# Mutating a minibinder against a fungal MYND-domain protein

The target was the MYND-type domain-containing protein of Auriculariales sp. MPI-PUGE-AT-0066.

Target sequence: MSLSSRPDTMLFTLIEQFEELYMCGGPSCLRRAEELEKPLRKCQRCRLLRYCSTDCQLEGWNWQQSPHKITCKMIPRFTAILGNVNETHGHIDNVSERIYRAVEDAGVSWHDGDLVATALSKLIFLREAIERT

Starting binder: MTKEEEEEFEKAKEELYEILEEKSGDLKKDIKNAQKLFDDLMKVASKAAAKFGTGFKVKLMKVAFEYFIERFAK

The two are predicted to dock like this:
């Protein structure tokens, strides 16, 4: 089986990076909590994306280029897997392999994982592009 | 990867680098330019991955993002 057919576990790194950014998921906003004078509120469905306002949440939900409404329901399955893997206290010599096995054992779609990874990557890329240029 | 995959991967990688070199200098003032750049990169990666599946696309985008950070981060 070629390496290109094996799913990439980068999604879980992206989830952790996204959490660390602590930024509004509105595609016209993307401001971090430290840049704002008000707290960010988590989406109640996915519990990963955060927003500074209802307007930003609605914009993200219907964002033509990468609408959150498509990926929102998928995210909790992956964050639960990540949480369970991180709470295992045995020898963790290959975290990526443990995550791969956990996804396979749970029967979660890697296609859904690709959609979530694409959405998170775009938001992270957009924030990094603005901040670093 | 097979030799065919490696050849296509390298070809696509060079296209992604060319797009990044051409367009990354225009990002600092407008989120919409960054969105367009991402979409242009994704279009190249998706076209190249048509025969090889989603993992091929993900690896290409990963390489493109790493190149962007290396070349244009401060």
């Amino acid at each position: 089986m070629s390496l290109s057919s094996r799913p990439d576990t980068m999604l879980f790194t992206l989830i952790e990076q996204f959490e660390e950014l602590y930024m509004c998921g509105g595609p016209s906003c993307l401001r971090r909590a430290e840049e704002l004078e008000k707290p960010l509120r988590k989406c109640q469905r996915c519990r990963l994306l955060r927003y500074c306002s209802t307007d930003c949440q609605l914009e993200g939900w219907n964002w033509q280029q990468s609408p959150h409404k498509i990926t929102c329901k998928m995210i909790p399955r992956f964050t639960a897997i990540l949480g369970n893997v991180n709470e295992t206290h045995g020898h963790i010599d290959n975290v990526s392999e443990r995550i791969y096995r956990a996804v396979e054992d749970a029967g979660v779609s890697w296609h859904d994982g690709d959609l979530v990874a694409t959405a998170l990557s775009k938001l992270i890329f957009l924030r990094e592009a603005i901040e670093r240029t | 990867m097979t030799k065919e995959e490696e050849e296509e991967f390298e070809k696509a990688k060079e296209e992604l680098y060319e797009i990044l070199e051409e367009k990354s200098g225009d990002l600092k003032k407008d989120i919409k330019n960054a969105q367009k750049l991402f979409d242009d990169l994704m279009k190249v990666a998706s076209k190249a991955a048509a025969k090889f599946g989603t993992g091929f696309k993900v690896k290409l985008m990963k390489v493109a993002f790493e190149y962007f950070i290396e070349r244009f981060a401060k």

Every structure and binding effect described here came from computation rather than measurement.

## The binder's ends and helix 3

The first mutant, K74Q, left predicted binding unchanged. The binder's terminal lysine had only grazed target R132, and the glutamine could not be placed reliably. The starting design remained the current lead.

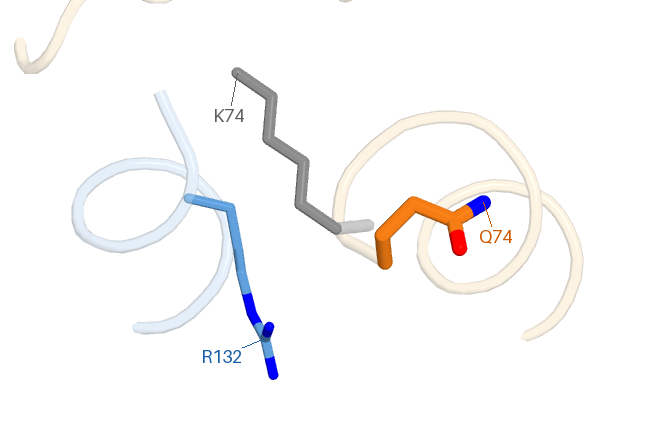
K74Q near target R132, with the old side chain gray, the new one orange and the target residue blue. In every panel, a dashed line is a polar contact in that particular model; the discussion ignores those that don't recur across predictions.

V58W, in helix 3, greatly improved predicted binding. Valine had rested against target D8 and M10. Tryptophan kept M10, reached target A117, T118 and S121, and hydrogen-bonded to target D114. Its broad ring probably covered helical surface that valine was too small to reach, while supplying a donor for the carboxylate. This mutant became the current lead.

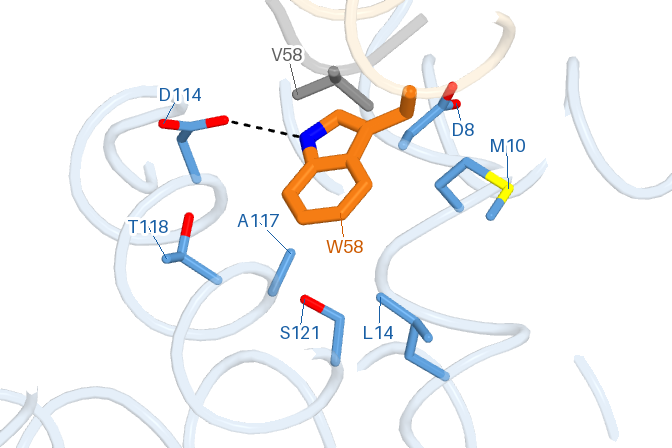
V58W among target D8, M10, L14, D114, A117, T118 and S121.

Combining M1Q with F65Q made no appreciable difference to predicted binding, and neither was kept. Binder position 1 lost its contact with target S4. In helix 3, the glutamine gave up phenylalanine's packing against target F125 and only brushed I124 and E128. The contacts did not explain why these losses were tolerated.

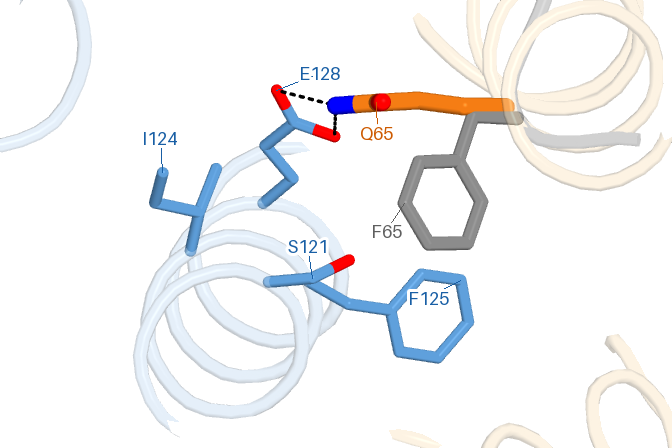
F65Q beside target S121, I124, F125 and E128.

## Helices 1 and 2 and the loop between them

The K29Y and L37F mutant was expected to be a much weaker binder and was discarded. The loop tyrosine met target A129, I130, R132 and T133, where lysine had no stable partner, while position 37 in helix 2 stayed against target F125. Either ring might have crowded its surroundings, but the contacts revealed no cause.

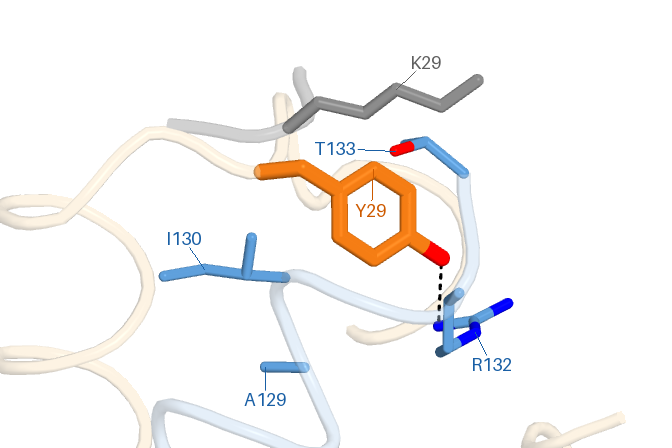
K29Y with target A129, I130, R132 and T133.

E5D, in helix 1, was computed to be neutral and was not adopted. The shorter acid lost a hydrogen bond to target S4 and merely skimmed target M1 and S2, suggesting that the bond contributed little.

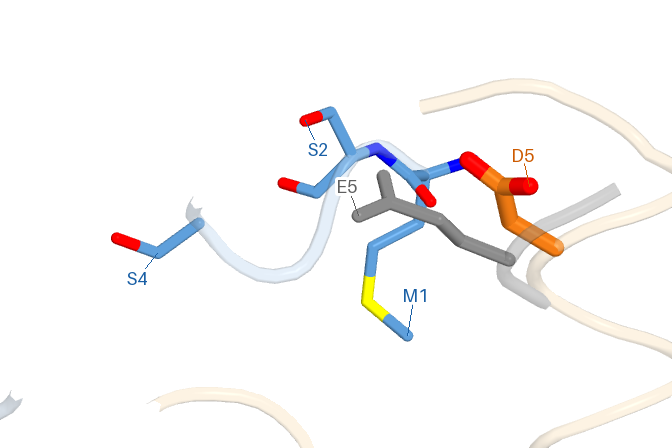
E5D near target M1, S2 and S4.

With L27F, predicted binding was unchanged. The loop leucine had touched target T133. Phenylalanine also reached target A129 and formed a backbone hydrogen bond to T133, but these additions brought no evident benefit, so leucine stayed.

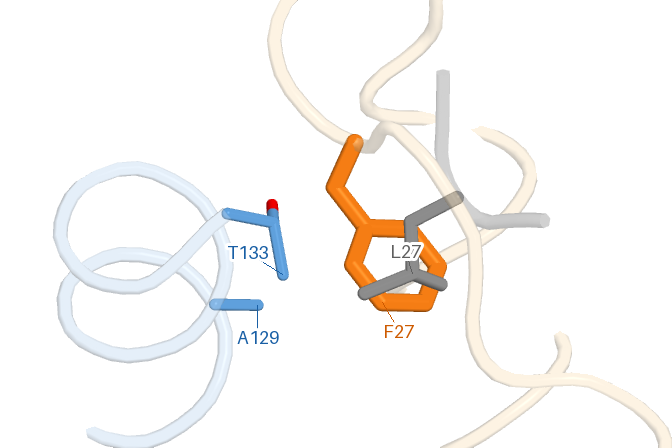
L27F beside target A129 and T133.

## The C-terminal loop and the helical face

A73P, in the binder's C-terminal loop, improved predicted binding and joined V58W in the current lead. Proline touched target R132 less than alanine had. However, binder F68 gained packing against target E128 and R132, and the backbone of binder I69 hydrogen-bonded to R132. Proline restricts backbone motion, so it may have held the neighboring helix end in a better position.

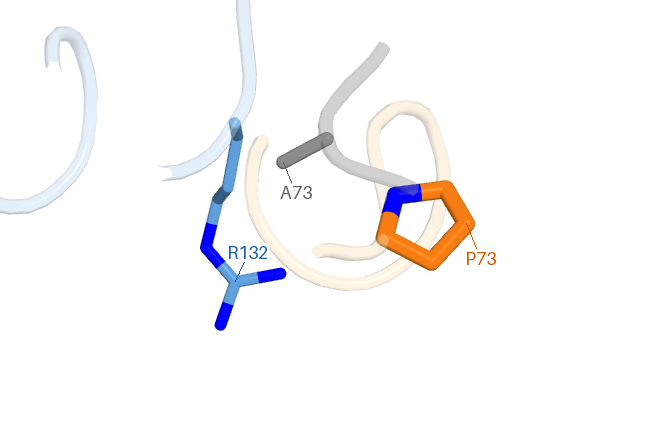
A73P next to target R132.

Together, F38L and F56W were computed to be unfavorable and were dropped. In helix 2, leucine kept target K122 and F125 but exchanged S121 for L126. In helix 3, tryptophan lost target S4 and only grazed L3. The salt bridge from binder D39 to target K122 also disappeared, a possible cost that could not be assigned to either mutation.

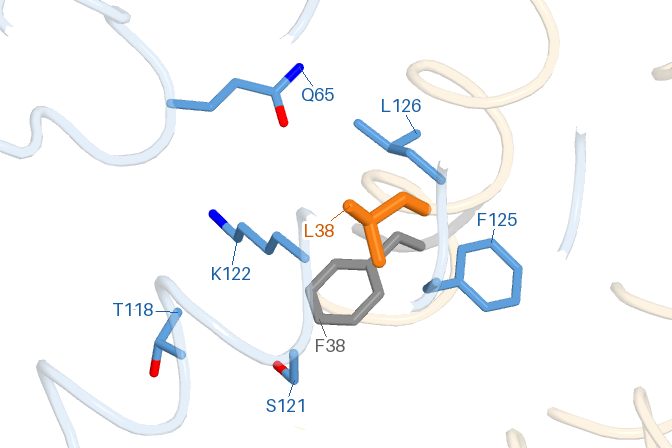
F38L among target Q65, T118, S121, K122, F125 and L126.

Predicted binding was reduced by F72E, which was rejected. The loop phenylalanine had hydrogen-bonded to target R132 through its backbone, whereas glutamate lay against that arginine and formed a salt bridge. Meanwhile, binder K74 lost its salt bridge to target E131, and binder L27 left target T133. The new charge pair apparently did not compensate for the rearrangement.

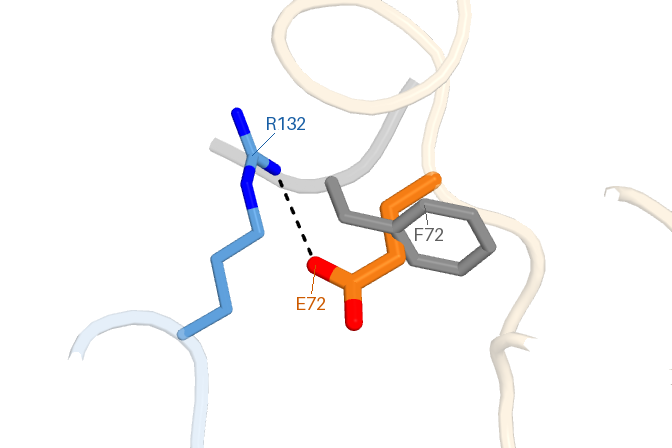
F72E near target R132, with the old binder superimposed on the new pose.

## The connecting loops and helix 2

F52H left predicted binding about where it was and was not retained. A backbone hydrogen bond from this loop position to target S4 gave way to faint contact with S4 and S5. As with E5D, the target's N-terminal stretch seemed to matter little.

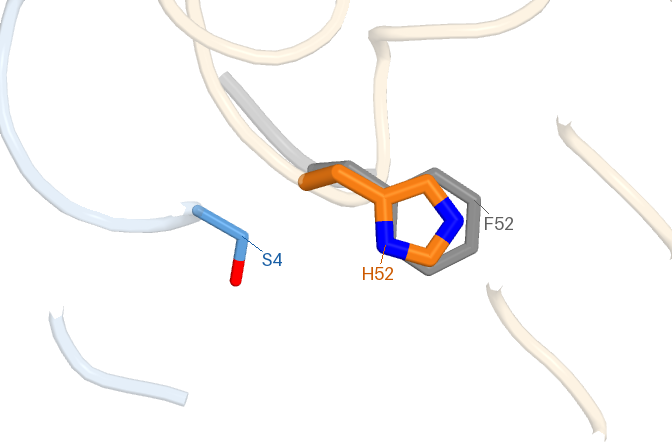
F52H beside target S4.

The L27I mutant was expected to bind about as well as the current lead, which stood. Both isomers lay against target A129 and T133, so the different branching apparently fitted, although binder I31 lost contact with target L126.

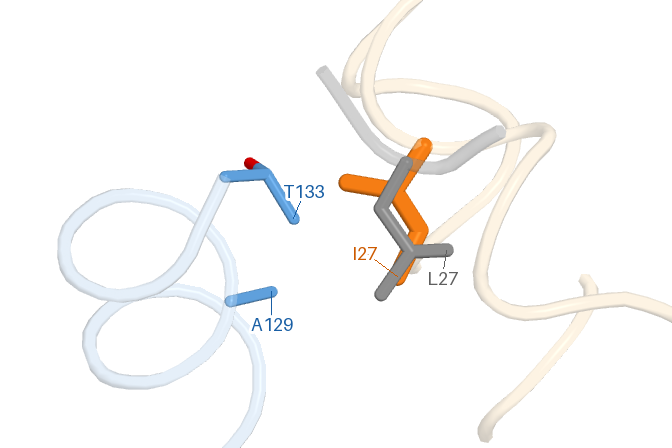
L27I with target A129 and T133.

For F38Y, the computed effect was neutral. Tyrosine preserved the ring's contacts with target S121, K122 and F125 and added a hydrogen bond to S121. That bond may only have repaid the cost of removing water from the hydroxyl, and binder I69 also lost its bond to target R132. The mutation was set aside.

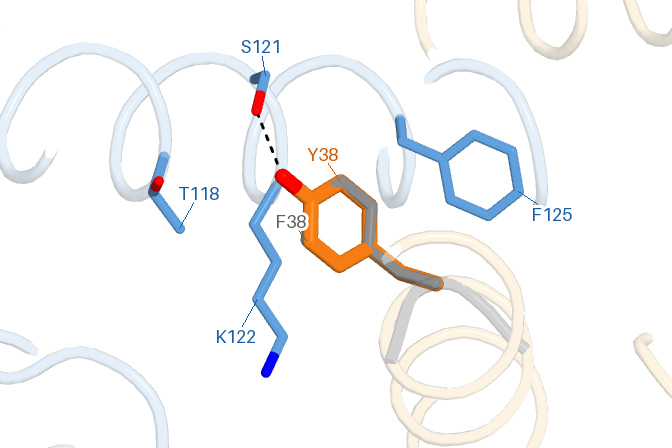
F38Y among target T118, S121, K122 and F125.

## Around target R132 and F125

F72Q reduced predicted binding and was not kept. Glutamine lost the backbone hydrogen bond to target R132, which bonded instead to the backbones of binder F68 and R71. The bridge from binder K74 to target E131 broke again. Since neutral glutamine and charged glutamate both fared worse, losing the phenyl ring was a likelier cause than charge.

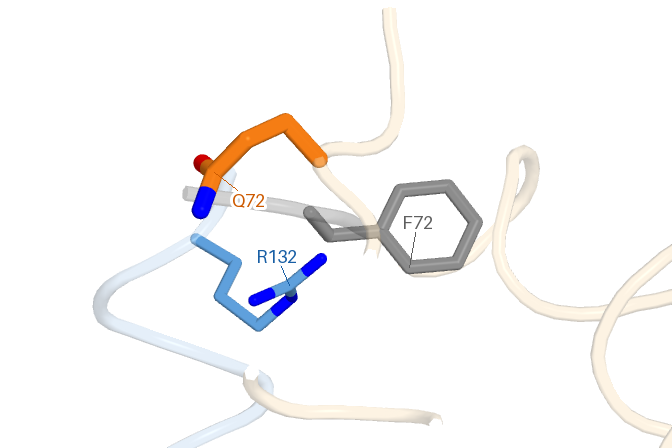
F72Q next to target R132.

I69P was computed to be strongly unfavorable and was discarded. Isoleucine had provided packing and a backbone hydrogen bond to target R132, which proline scarcely reached. Binder F72 lost its bond to that arginine too. Unlike position 73, this site lay in helix 3, which proline, lacking an amide hydrogen, probably distorted.

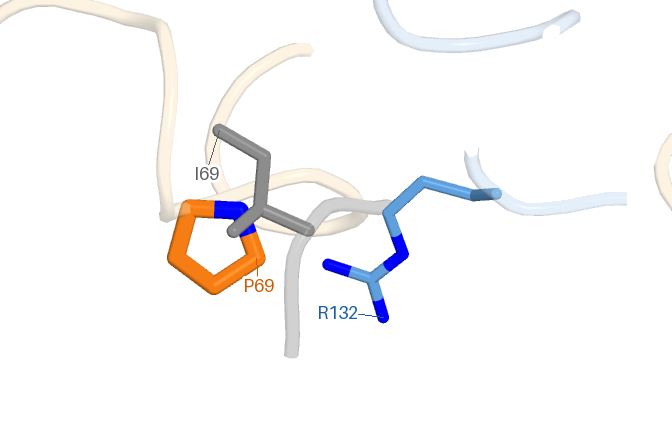
I69P beside target R132.

Predicted binding fell sharply with F68P, so the current lead stood. Phenylalanine had spanned target F125, E128, A129, R132 and T133, while proline made no lasting contact. Binder I69 and F72 also lost their backbone bonds to R132. Removing the ring and disturbing helix 3 could both have contributed.

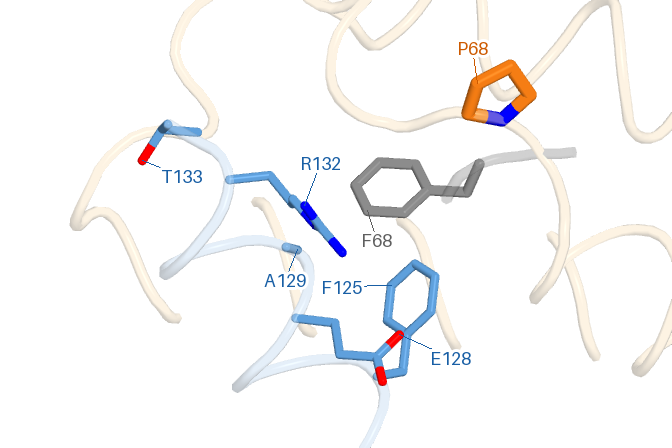
F68P with target F125, E128, A129, R132 and T133.

The mutant carrying F38A and I69Y was expected to be a stronger binder and became the current lead. Alanine still touched target K122 and F125 but no longer S121. Tyrosine kept isoleucine's interactions with target R132 and extended to E128. Elsewhere, binder K28 gained packing against target I130 and a hydrogen bond to the backbone of T133. Broader coverage of the target's C-terminal end may have helped, but neither mutation was tested alone.

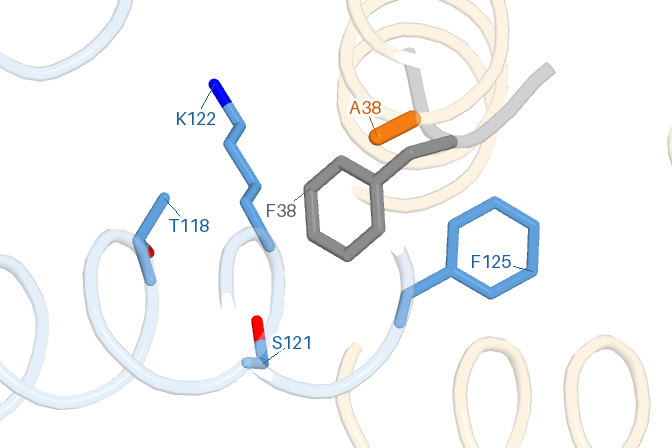
F38A among target T118, S121, K122 and F125.

## Around target T133 and K122

L27T did not appreciably alter predicted binding and was not carried forward. Threonine lost leucine's contact with target A129 and its backbone bond to T133, and binder K28 lost contacts as well. Gains elsewhere, including a hydrogen bond from binder K57 to target T118, may have compensated.

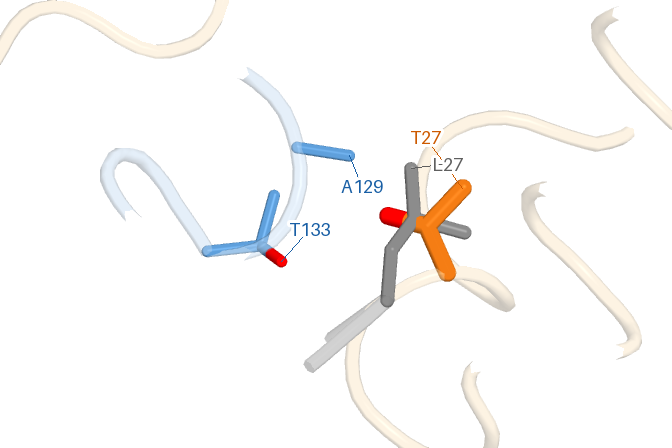
L27T near target A129 and T133.

Predicted binding was unchanged by D26E, and aspartate stayed. It had only brushed target T133, and the longer glutamate found no consistent partner. Binder L27 shifted from target A129 to T133, consistent with a loop that had several comparable arrangements.

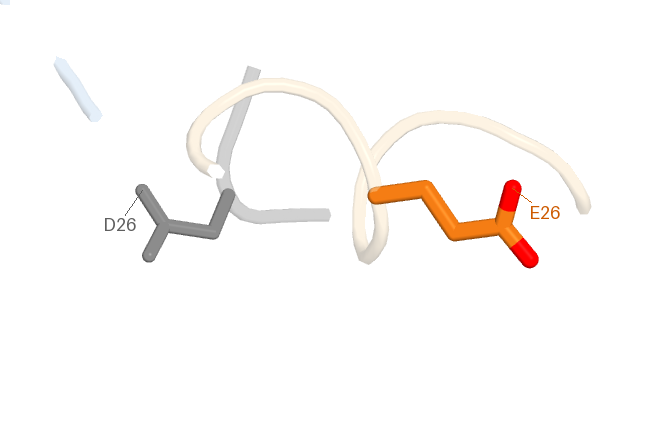
D26E, with the old binder superimposed on the new pose and no target residue near enough to draw.

Pairing D39A with F52A reduced predicted binding, and both were rejected. In helix 2, aspartate had formed a salt bridge with target K122 and rested against Q65, both of which alanine hardly reached. Binder position 52 lost only faint contacts with target L3 and S4. The missing charge pair was the more plausible cause, although D39A was not tested alone.

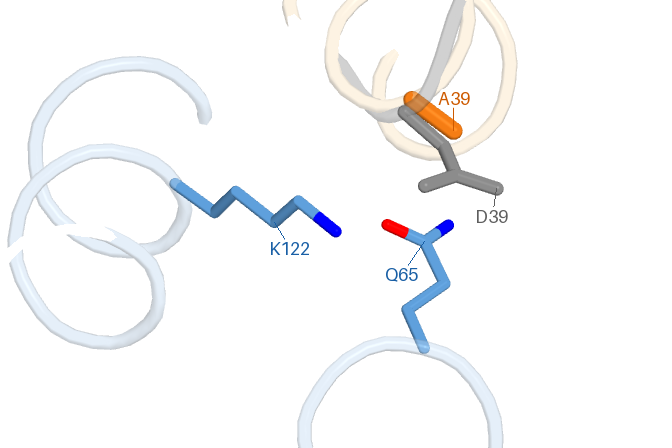
D39A beside target Q65 and K122.

## The interface as a whole

The best design carried F38A, V58W, I69Y and A73P. It was expected to be a much stronger binder than the starting design, and its interface was modelled with confidence.

Final binder: MTKEEEEEFEKAKEELYEILEEKSGDLKKDIKNAQKLADDLMKVASKAAAKFGTGFKWKLMKVAFEYFYERFPK

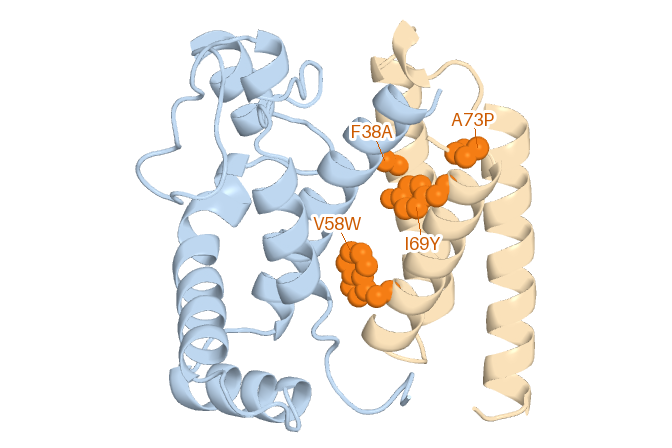
The final complex, with the target pale blue, the binder pale orange and the mutated side chains as orange spheres.

The predictions favored a binder that covered the target's helical surface from D114 to R132. The clearest gain came from tryptophan at binder position 58, which combined broad packing around target M10, A117, T118 and S121 with a hydrogen bond to D114. Binder L37, L41 and F68 supplied hydrophobic contact with target F125, and an acid at binder position 39 appeared useful opposite target K122.

Near target R132, the predictions favored keeping binder F68 and F72 and placing proline at loop position 73. Tyrosine at 69 and alanine at 38 were supported only as a pair. Binder position 27 accepted varied side chains, and extra contacts alone did not reliably improve predicted binding.

The changes to avoid, by these predictions, were proline at binder helix positions 68 and 69 and polar replacements for F72. The combinations K29Y with L37F, F38L with F56W, and D39A with F52A were also disfavored, the latter two both losing the salt bridge to target K122.